The binder covered a surface of the toluate 1,2-dioxygenase beta subunit from Pseudomonas putida that comprised an acidic loop, a largely hydrophobic strand with the loop leading into it, and a loop near the C-terminus. All structures and outcomes described here were computed, by predicting each complex and assessing its interface, and none was measured.

Target sequence: MTISYEAVRDFLYREARYLDDKQWESWLEMYAPDATFWMPAWDDRDQLTEDPQSQISLIWYGNRSGLEDRVFRIKTERSSATIPDTRTSHNISNLELLEQSDGVCKLRYNWHTMNYRYKTVDHFFGTNFCTLDTCGETPLITAKKVVLKNDYIRQVIDVYHV

Starting minibinder, 72 residues: EELILSLRLRGEHYRARANFDDDNDIRVLLVKGRRGDDVIFIIHRHDDHYDVQIFDADDGELLQEAVAARRR

Predicted starting complex, target first:
Amino acid sequence: MTISYEAVRDFLYREARYLDDKQWESWLEMYAPDATFWMPAWDDRDQLTEDPQSQISLIWYGNRSGLEDRVFRIKTERSSATIPDTRTSHNISNLELLEQSDGVCKLRYNWHTMNYRYKTVDHFFGTNFCTLDTCGETPLITAKKVVLKNDYIRQVIDVYHV
Amino acid sequence: EELILSLRLRGEHYRARANFDDDNDIRVLLVKGRRGDDVIFIIHRHDDHYDVQIFDADDGELLQEAVAARRR
């Protein structure tokens, strides 16, 4: 089974919209229960870490439960009157479908997220590599690798920045 | 038990070595930057992973969270 470029693009735009609109439950449902989510770190030799099981990661979840925990934390922190909400704009470009076979689609795209907080706009940017299960009526993410290219961040990075 | 961490953060390169014994699951390390931008790593050992928090050594600001797998 194959999926069109346009269908993948629309799926990724929907993910970006869910994150920007804080539709956390809808966002989580785009991920398979066993989906991996990985943000590798840059090491002291300026190389991207290659193995989340033996090297440091900024974020590494071996299944969707880690993302669910992050959403729970976000919702708990936002119920506090002392924590200001942030506003984000996720921007997706340069989508390439890399490989398709047997209901699996592998792809890459560039991303840029603007984050407004405390009267300041922060920019996060990089490249994502994503694997989709395309067997059902709608795709599910089974793996996402988020390569963050900024190495300085004025705040701790979280899933809604990328 | 030894954990070696290396990462780039805010334009600096950091390498930390944490040695855990049987009785202590927390390590606090001062890690010096090449340009004097020192940080403090606080590392909590869990059954299957390490949680890492990285603080500015001068003002205590939390700069980054990270995670490393623990082999059993």

The starting binder gripped in two ways. Its first two strands presented Arg8, His13 and Arg15 to the target's Asp44, Asp46 and Asp151. Its sixth strand lay along target Ile56 to Trp60, with a backbone hydrogen bond joining binder Val67 to target Ser57.

## Round 1: E65T

The E65T mutant was predicted to bind more avidly than the starting design and was carried forward. In the sixth strand, threonine rested against target Val156 as glutamate had, while binder Arg10 lost a hydrogen bond to the backbone of target Ile153. A smaller, uncharged residue may have suited the hydrophobic neighbor, but the contacts did not explain the gain.

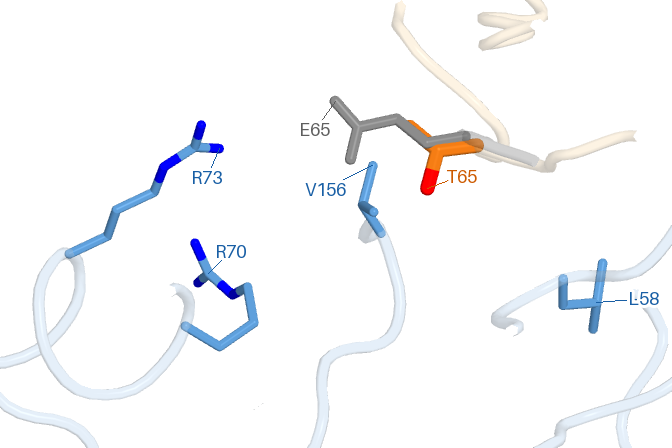
E65T, with the old side chain in gray, the new one in orange, and target Leu58, Arg70, Arg73 and Val156 in blue. Dashes in these pictures mark polar contacts in a single prediction; only those that persist from model to model count as bonds in the text.

## Round 2: L7N/R10I

Modelling of L7N/R10I indicated severely impaired binding, and the pair was dropped. Binder Leu7 had packed against target Ile56, while loop residue Arg10 had paired backbones with target Asp151 and leaned on Tyr152. The mutant could not be placed reliably. Putting a polar amide beside Ile56 was plausibly costly, though either substitution could have been responsible.

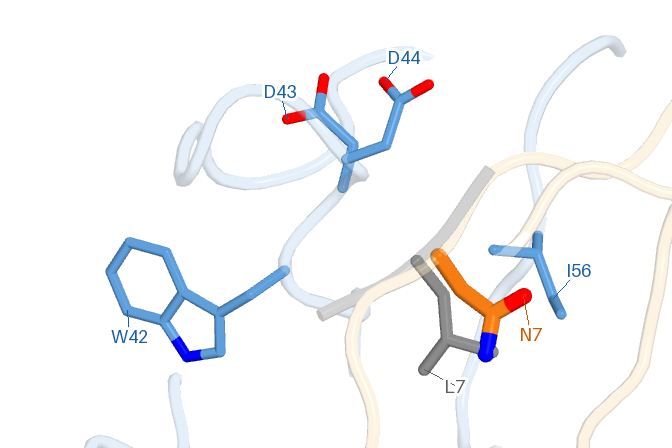
L7N beside target Trp42, Asp43, Asp44 and Ile56.

## Round 3: G11N

Placed in the best design so far, G11N seemed inconsequential for predicted binding and was not kept. The loop glycine's backbone had hydrogen-bonded to target Asp151, which asparagine only grazed. A new bond from binder Arg34 to the backbone of target Asp44 may have compensated.

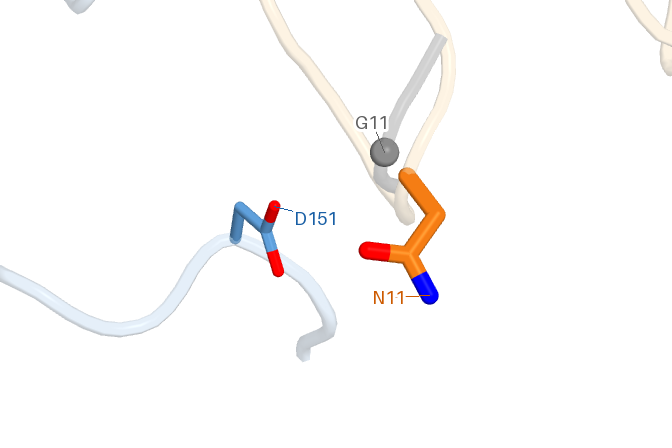
G11N beside target Asp151.

## Round 4: A66Q

The A66Q variant was expected to bind far more weakly than the best design so far and was discarded. Binder Ala66 had sat against target Ile56, next to the backbone link between the chains. Glutamine gave no dependable complex, suggesting that a long polar side chain fitted poorly there.

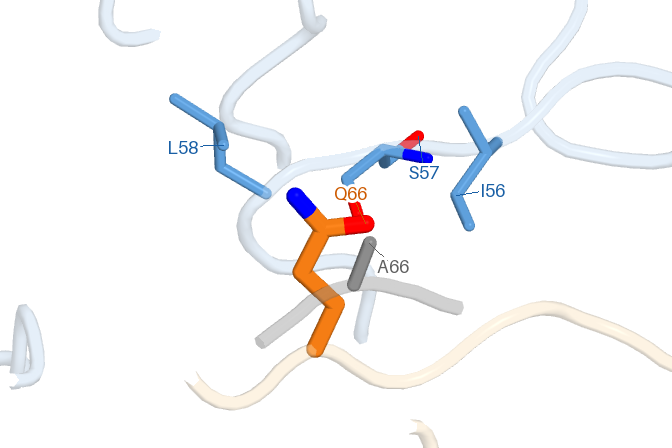
A66Q with target Ile56, Ser57 and Leu58.

## Round 5: Q64F

The Q64F mutant was predicted to bind much less avidly, so glutamine stayed. Binder Gln64 had rested on target Leu58. Although an aromatic ring can pack well on leucine, the mutant's position on the target was uncertain, perhaps because the rigid ring could not fit where a flexible chain had.

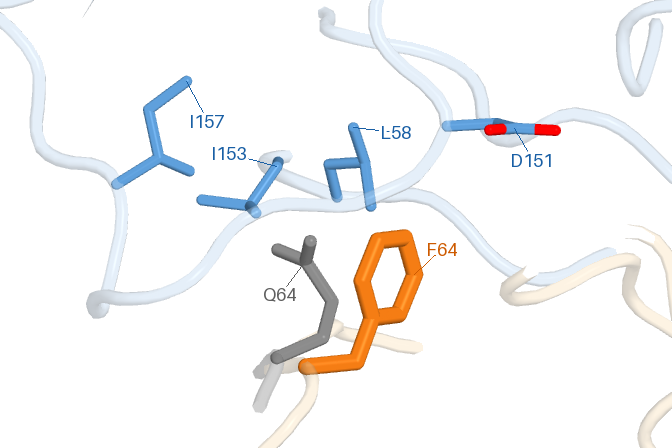
Q64F with target Leu58, Asp151, Ile153 and Ile157.

## Round 6: R10Y/V67T

For R10Y/V67T, the model indicated impaired binding, and neither substitution was retained. Binder Arg10 had engaged target Asp151 and Tyr152, and binder Val67 had packed against target Ser57 and Trp60. No reliable arrangement emerged afterward. Threonine preserved valine's shape but may have brought an unwelcome hydroxyl to a nonpolar contact; its effect could not be separated from the tyrosine's.

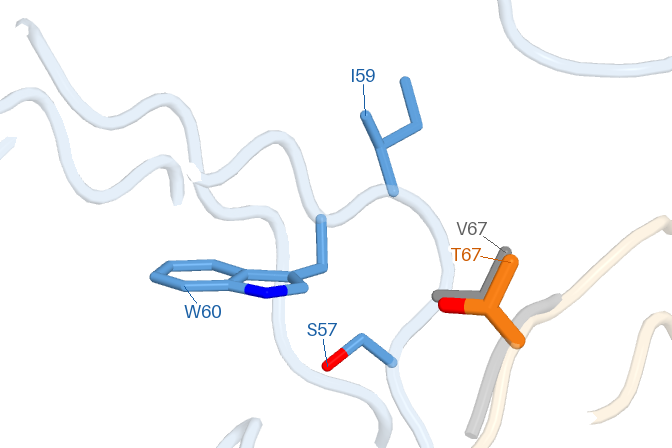
V67T with target Ser57, Ile59 and Trp60.

## Round 7: L7I/A69L

L7I/A69L appeared favorable to modelled binding and gave the new best design so far. Binder residue 7 shifted its packing from target Ile56 to Ala41. In the sixth strand, Ala69 had reached only target Gln53, whereas leucine also reached Pro52 and Trp60. This broader nonpolar contact was a plausible source of the gain, although the pair was tested together.

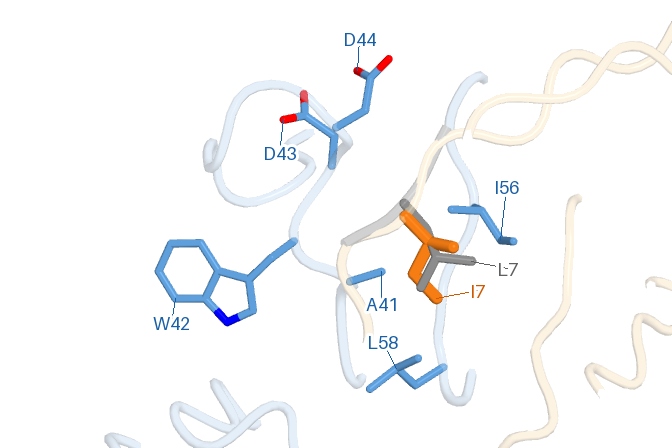
L7I among target Ala41, Trp42, Ile56 and Leu58.

## Round 8: S6Y

Weaker binding was expected of the S6Y variant, which was set aside. In the first strand, binder Ser6 had hydrogen-bonded to both the backbone and side chain of target Asp44. Tyrosine merely packed there, and binder Arg15 lost its salt bridge to the same aspartate, suggesting that the ring disturbed the polar network.

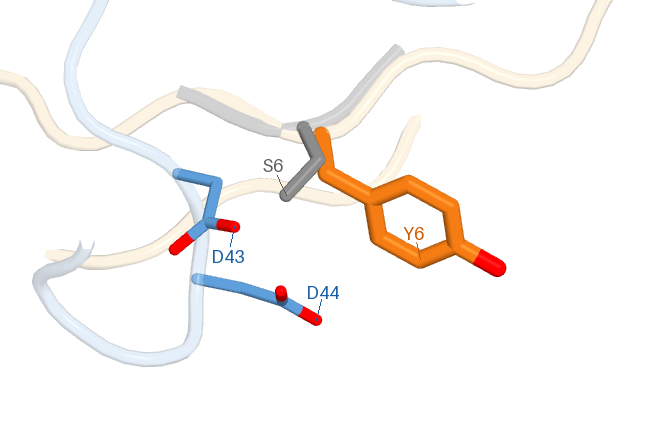
S6Y beside target Asp43 and Asp44.

## Round 9: L9N

The L9N mutant was computed to bind less avidly than the best design so far and was rejected. Leucine had only brushed target Asp151, whereas asparagine hydrogen-bonded to its backbone. However, binder Ser6 lost its bonds to target Asp44. That loss, or asparagine's lower preference for strands, may have outweighed the new bond.

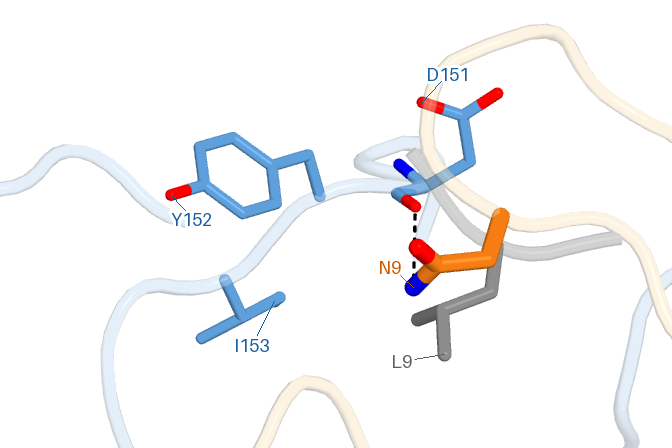
L9N with target Asp151, Tyr152 and Ile153.

## Round 10: R71E

Modelling of R71E pointed to impaired binding, and arginine was retained. Near the binder's C-terminus, Arg71 had made glancing contact with target Gln53, while glutamate found no lasting partner. The bonds from binder Ser6 to target Asp44 again disappeared. Added negative charge may have been unhelpful against an acidic surface, but the local contacts explained little.

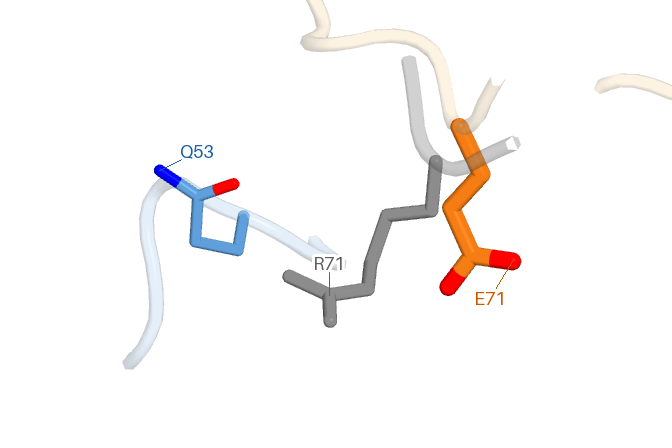
R71E beside target Gln53.

## Round 11: L5I/Y14R

In the best design so far, L5I/Y14R seemed unfavorable to predicted binding and was not adopted. Binder Ile5 packed more fully on target Ile56 than leucine had, while Arg14 gave up tyrosine's marginal contact with target Asp44. Nearby, binder His13 let go of target Asp46, and binder Gly11 lost its bond to target Asp151. These indirect losses may have outweighed the gains.

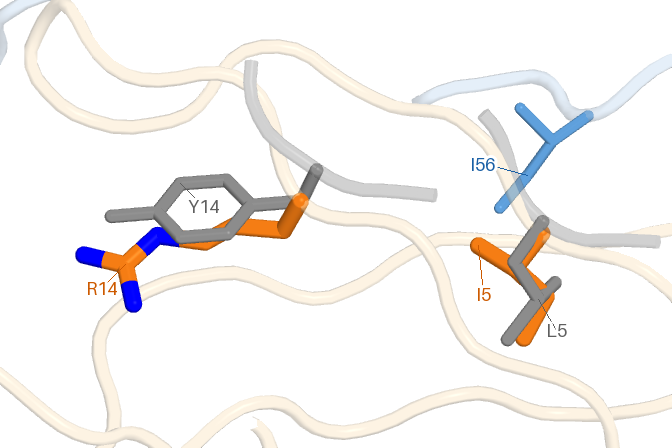
L5I/Y14R with target Ile56.

## Round 12: S6A/H13R

The S6A/H13R variant was expected to show stronger binding and became the best design so far. Alanine surrendered serine's hydrogen bonds to target Asp44, while in the second strand arginine replaced histidine's hydrogen bond to target Asp46 with a salt bridge. Binder Arg10 regained its bond to target Ile153, and binder Leu69 formed a backbone bond with target Pro52. Better charge matching may have helped, but neither substitution could be credited alone.

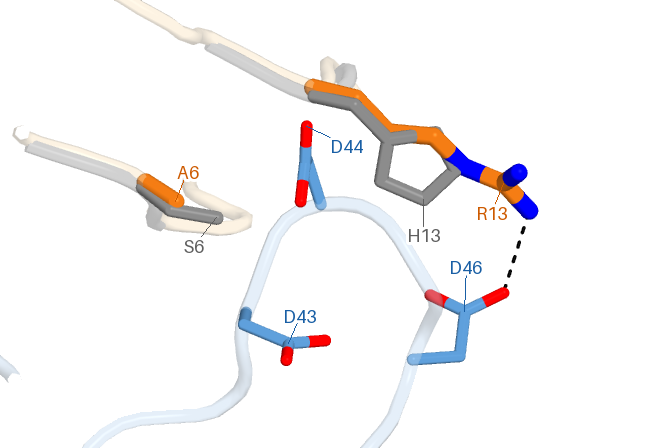
S6A/H13R with target Asp43, Asp44 and Asp46.

## Round 13: R15Y

The R15Y mutant was predicted to bind far less avidly and was discarded. From the second strand, binder Arg15 had lain against target Asp44 and formed a salt bridge with it. Neutral tyrosine yielded no trustworthy complex, consistent with the charge pair helping to anchor this side of the interface.

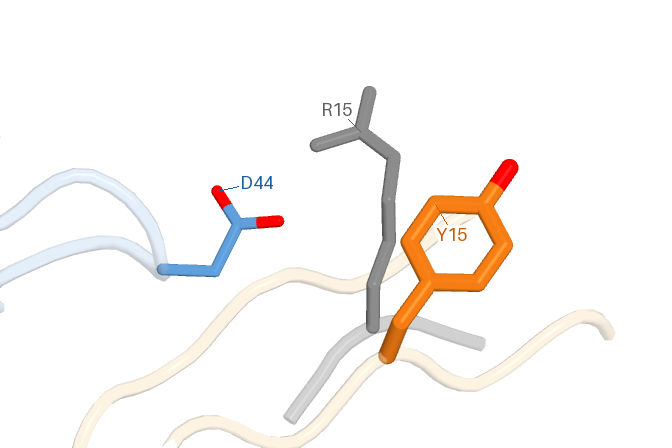
R15Y beside target Asp44.

## Round 14: L69W

For L69W, the model indicated greatly impaired binding, so leucine stayed. Tryptophan still touched target Gln53 and Trp60 and added a hydrogen bond to Gln53, but it lost both the packing and the backbone bond with Pro52. The bulky indole probably kept this end of the binder's strand from seating closely.

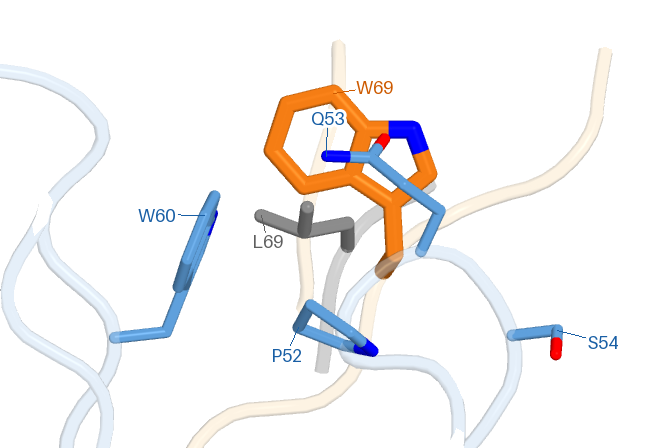
L69W with target Pro52, Gln53, Ser54 and Trp60.

## Round 15: A68Q

A68Q appeared highly favorable to predicted binding and was carried forward. Binder Ala68 had touched only target Ile56. Glutamine extended along Ser54, Gln55 and Ile56 and hydrogen-bonded to the backbones of Ser54 and Ile56. Its length and its amide, which can both donate and accept hydrogen bonds, seemed well matched to the exposed backbone of this target loop.

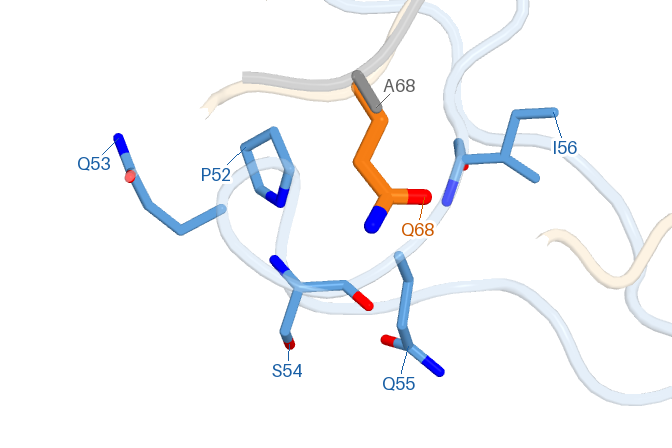
A68Q alongside target Pro52 through Ile56.

## Round 16: R13H/V67I

The R13H/V67I variant was expected to bind on par with the best design so far and was not kept. Histidine exchanged the salt bridge to target Asp46 for a hydrogen bond and packing, and isoleucine reproduced valine's contacts with target Ser57, Ile59 and Trp60. Unless opposing effects cancelled, both positions tolerated these alternatives.

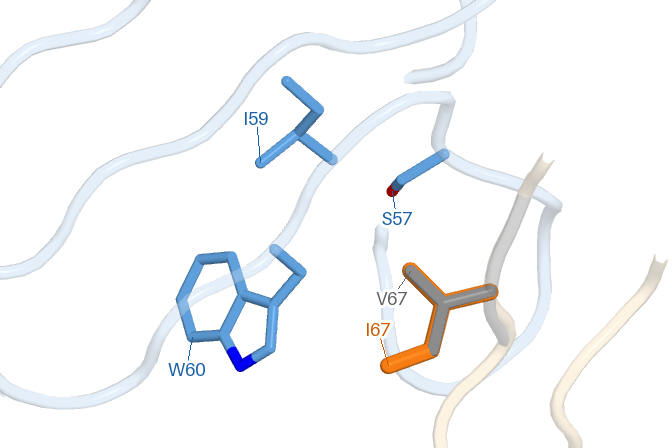
V67I with target Ser57, Ile59 and Trp60.

## Round 17: Q68L/L69P

The Q68L/L69P mutant was computed to bind much less avidly and was rejected. Binder Leu68 kept only the packing on target Ile56, and Pro69 touched target Gln53 and Ser54 but left Pro52 and Trp60. Leucine has no side-chain amide and proline no backbone NH, which probably explained why both positions lost their hydrogen bonds to the target loop.

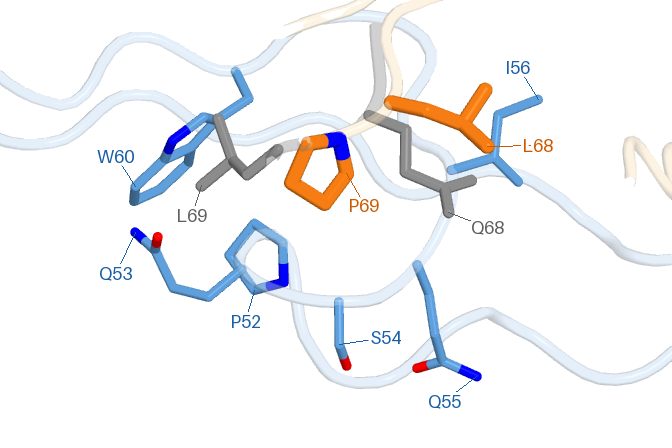
Q68L/L69P with target Pro52 through Ile56 and Trp60.

## Round 18: D23G

Modelling of D23G indicated essentially unaltered binding, and aspartate was retained. Neither residue in this binder loop made persistent contact with the target. A hydrogen bond appeared between binder Arg71 and target Gln53, without evident benefit.

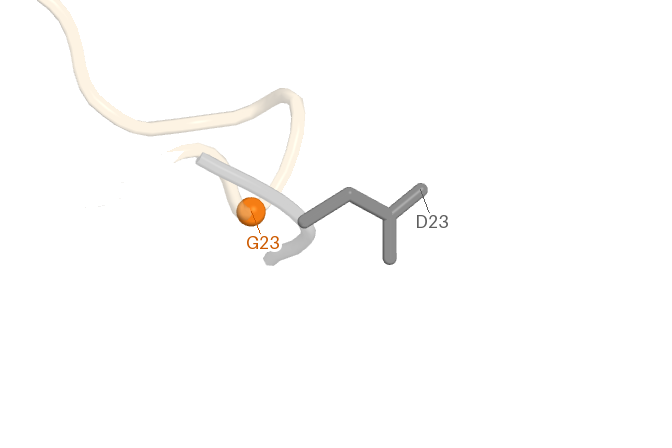
D23G, with no target residue near enough to be shown.

## Round 19: L69A

The L69A variant was expected to show weaker binding than the best design so far and was dropped. Alanine kept contact with target Gln53 but lost the packing on Pro52 and Trp60 and the backbone bond to Pro52. This single reversion supported a contribution from binder Leu69 itself, which had entered as one of a pair.

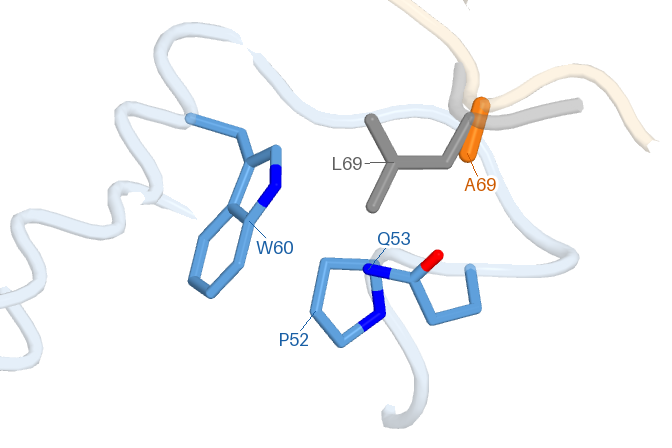
L69A with target Pro52, Gln53 and Trp60.

## The final design and the target's preferences

The best design overall arose in round 15. It carried S6A/L7I/H13R/E65T/A68Q/A69L and was predicted to bind far better than the starting design.

Final sequence: EELILAIRLRGERYRARANFDDDNDIRVLLVKGRRGDDVIFIIHRHDDHYDVQIFDADDGELLQTAVQLRRR

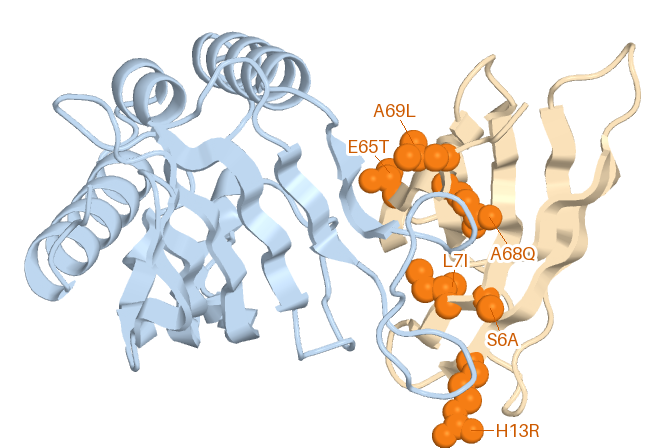
The final complex, with the target in pale blue, the binder in pale orange, and side chains that differ from the start as orange spheres.

Along target Pro52 to Trp60, the predictions favored a closely fitted binder strand. It held Gln64 against target Leu58, a small alanine at 66, and valine or isoleucine at 67, paired with the backbone of target Ser57. Glutamine at 68, bonding to the target loop's backbone, gave the clearest gain. At 69, leucine bridged target Pro52 and Trp60, where alanine seemed too short and tryptophan too large. Threonine was preferred to glutamate at 65.

Opposite the target's aspartates, the favored designs kept Arg8 and Arg15 for salt bridges, arginine or histidine at 13, a small residue at 6 and aliphatic residues at 7 and 9, with Arg10 lying along the target's C-terminal loop. Arg8 was never varied, and positions 7 and 10 changed only in pairs, so their requirements were less certain. The predictions argued against aromatic rings at binder positions 6, 15, 64 and 69, a long polar chain at 66, an acid at 71, and changes that stripped the hydrogen bonds from 68 and 69.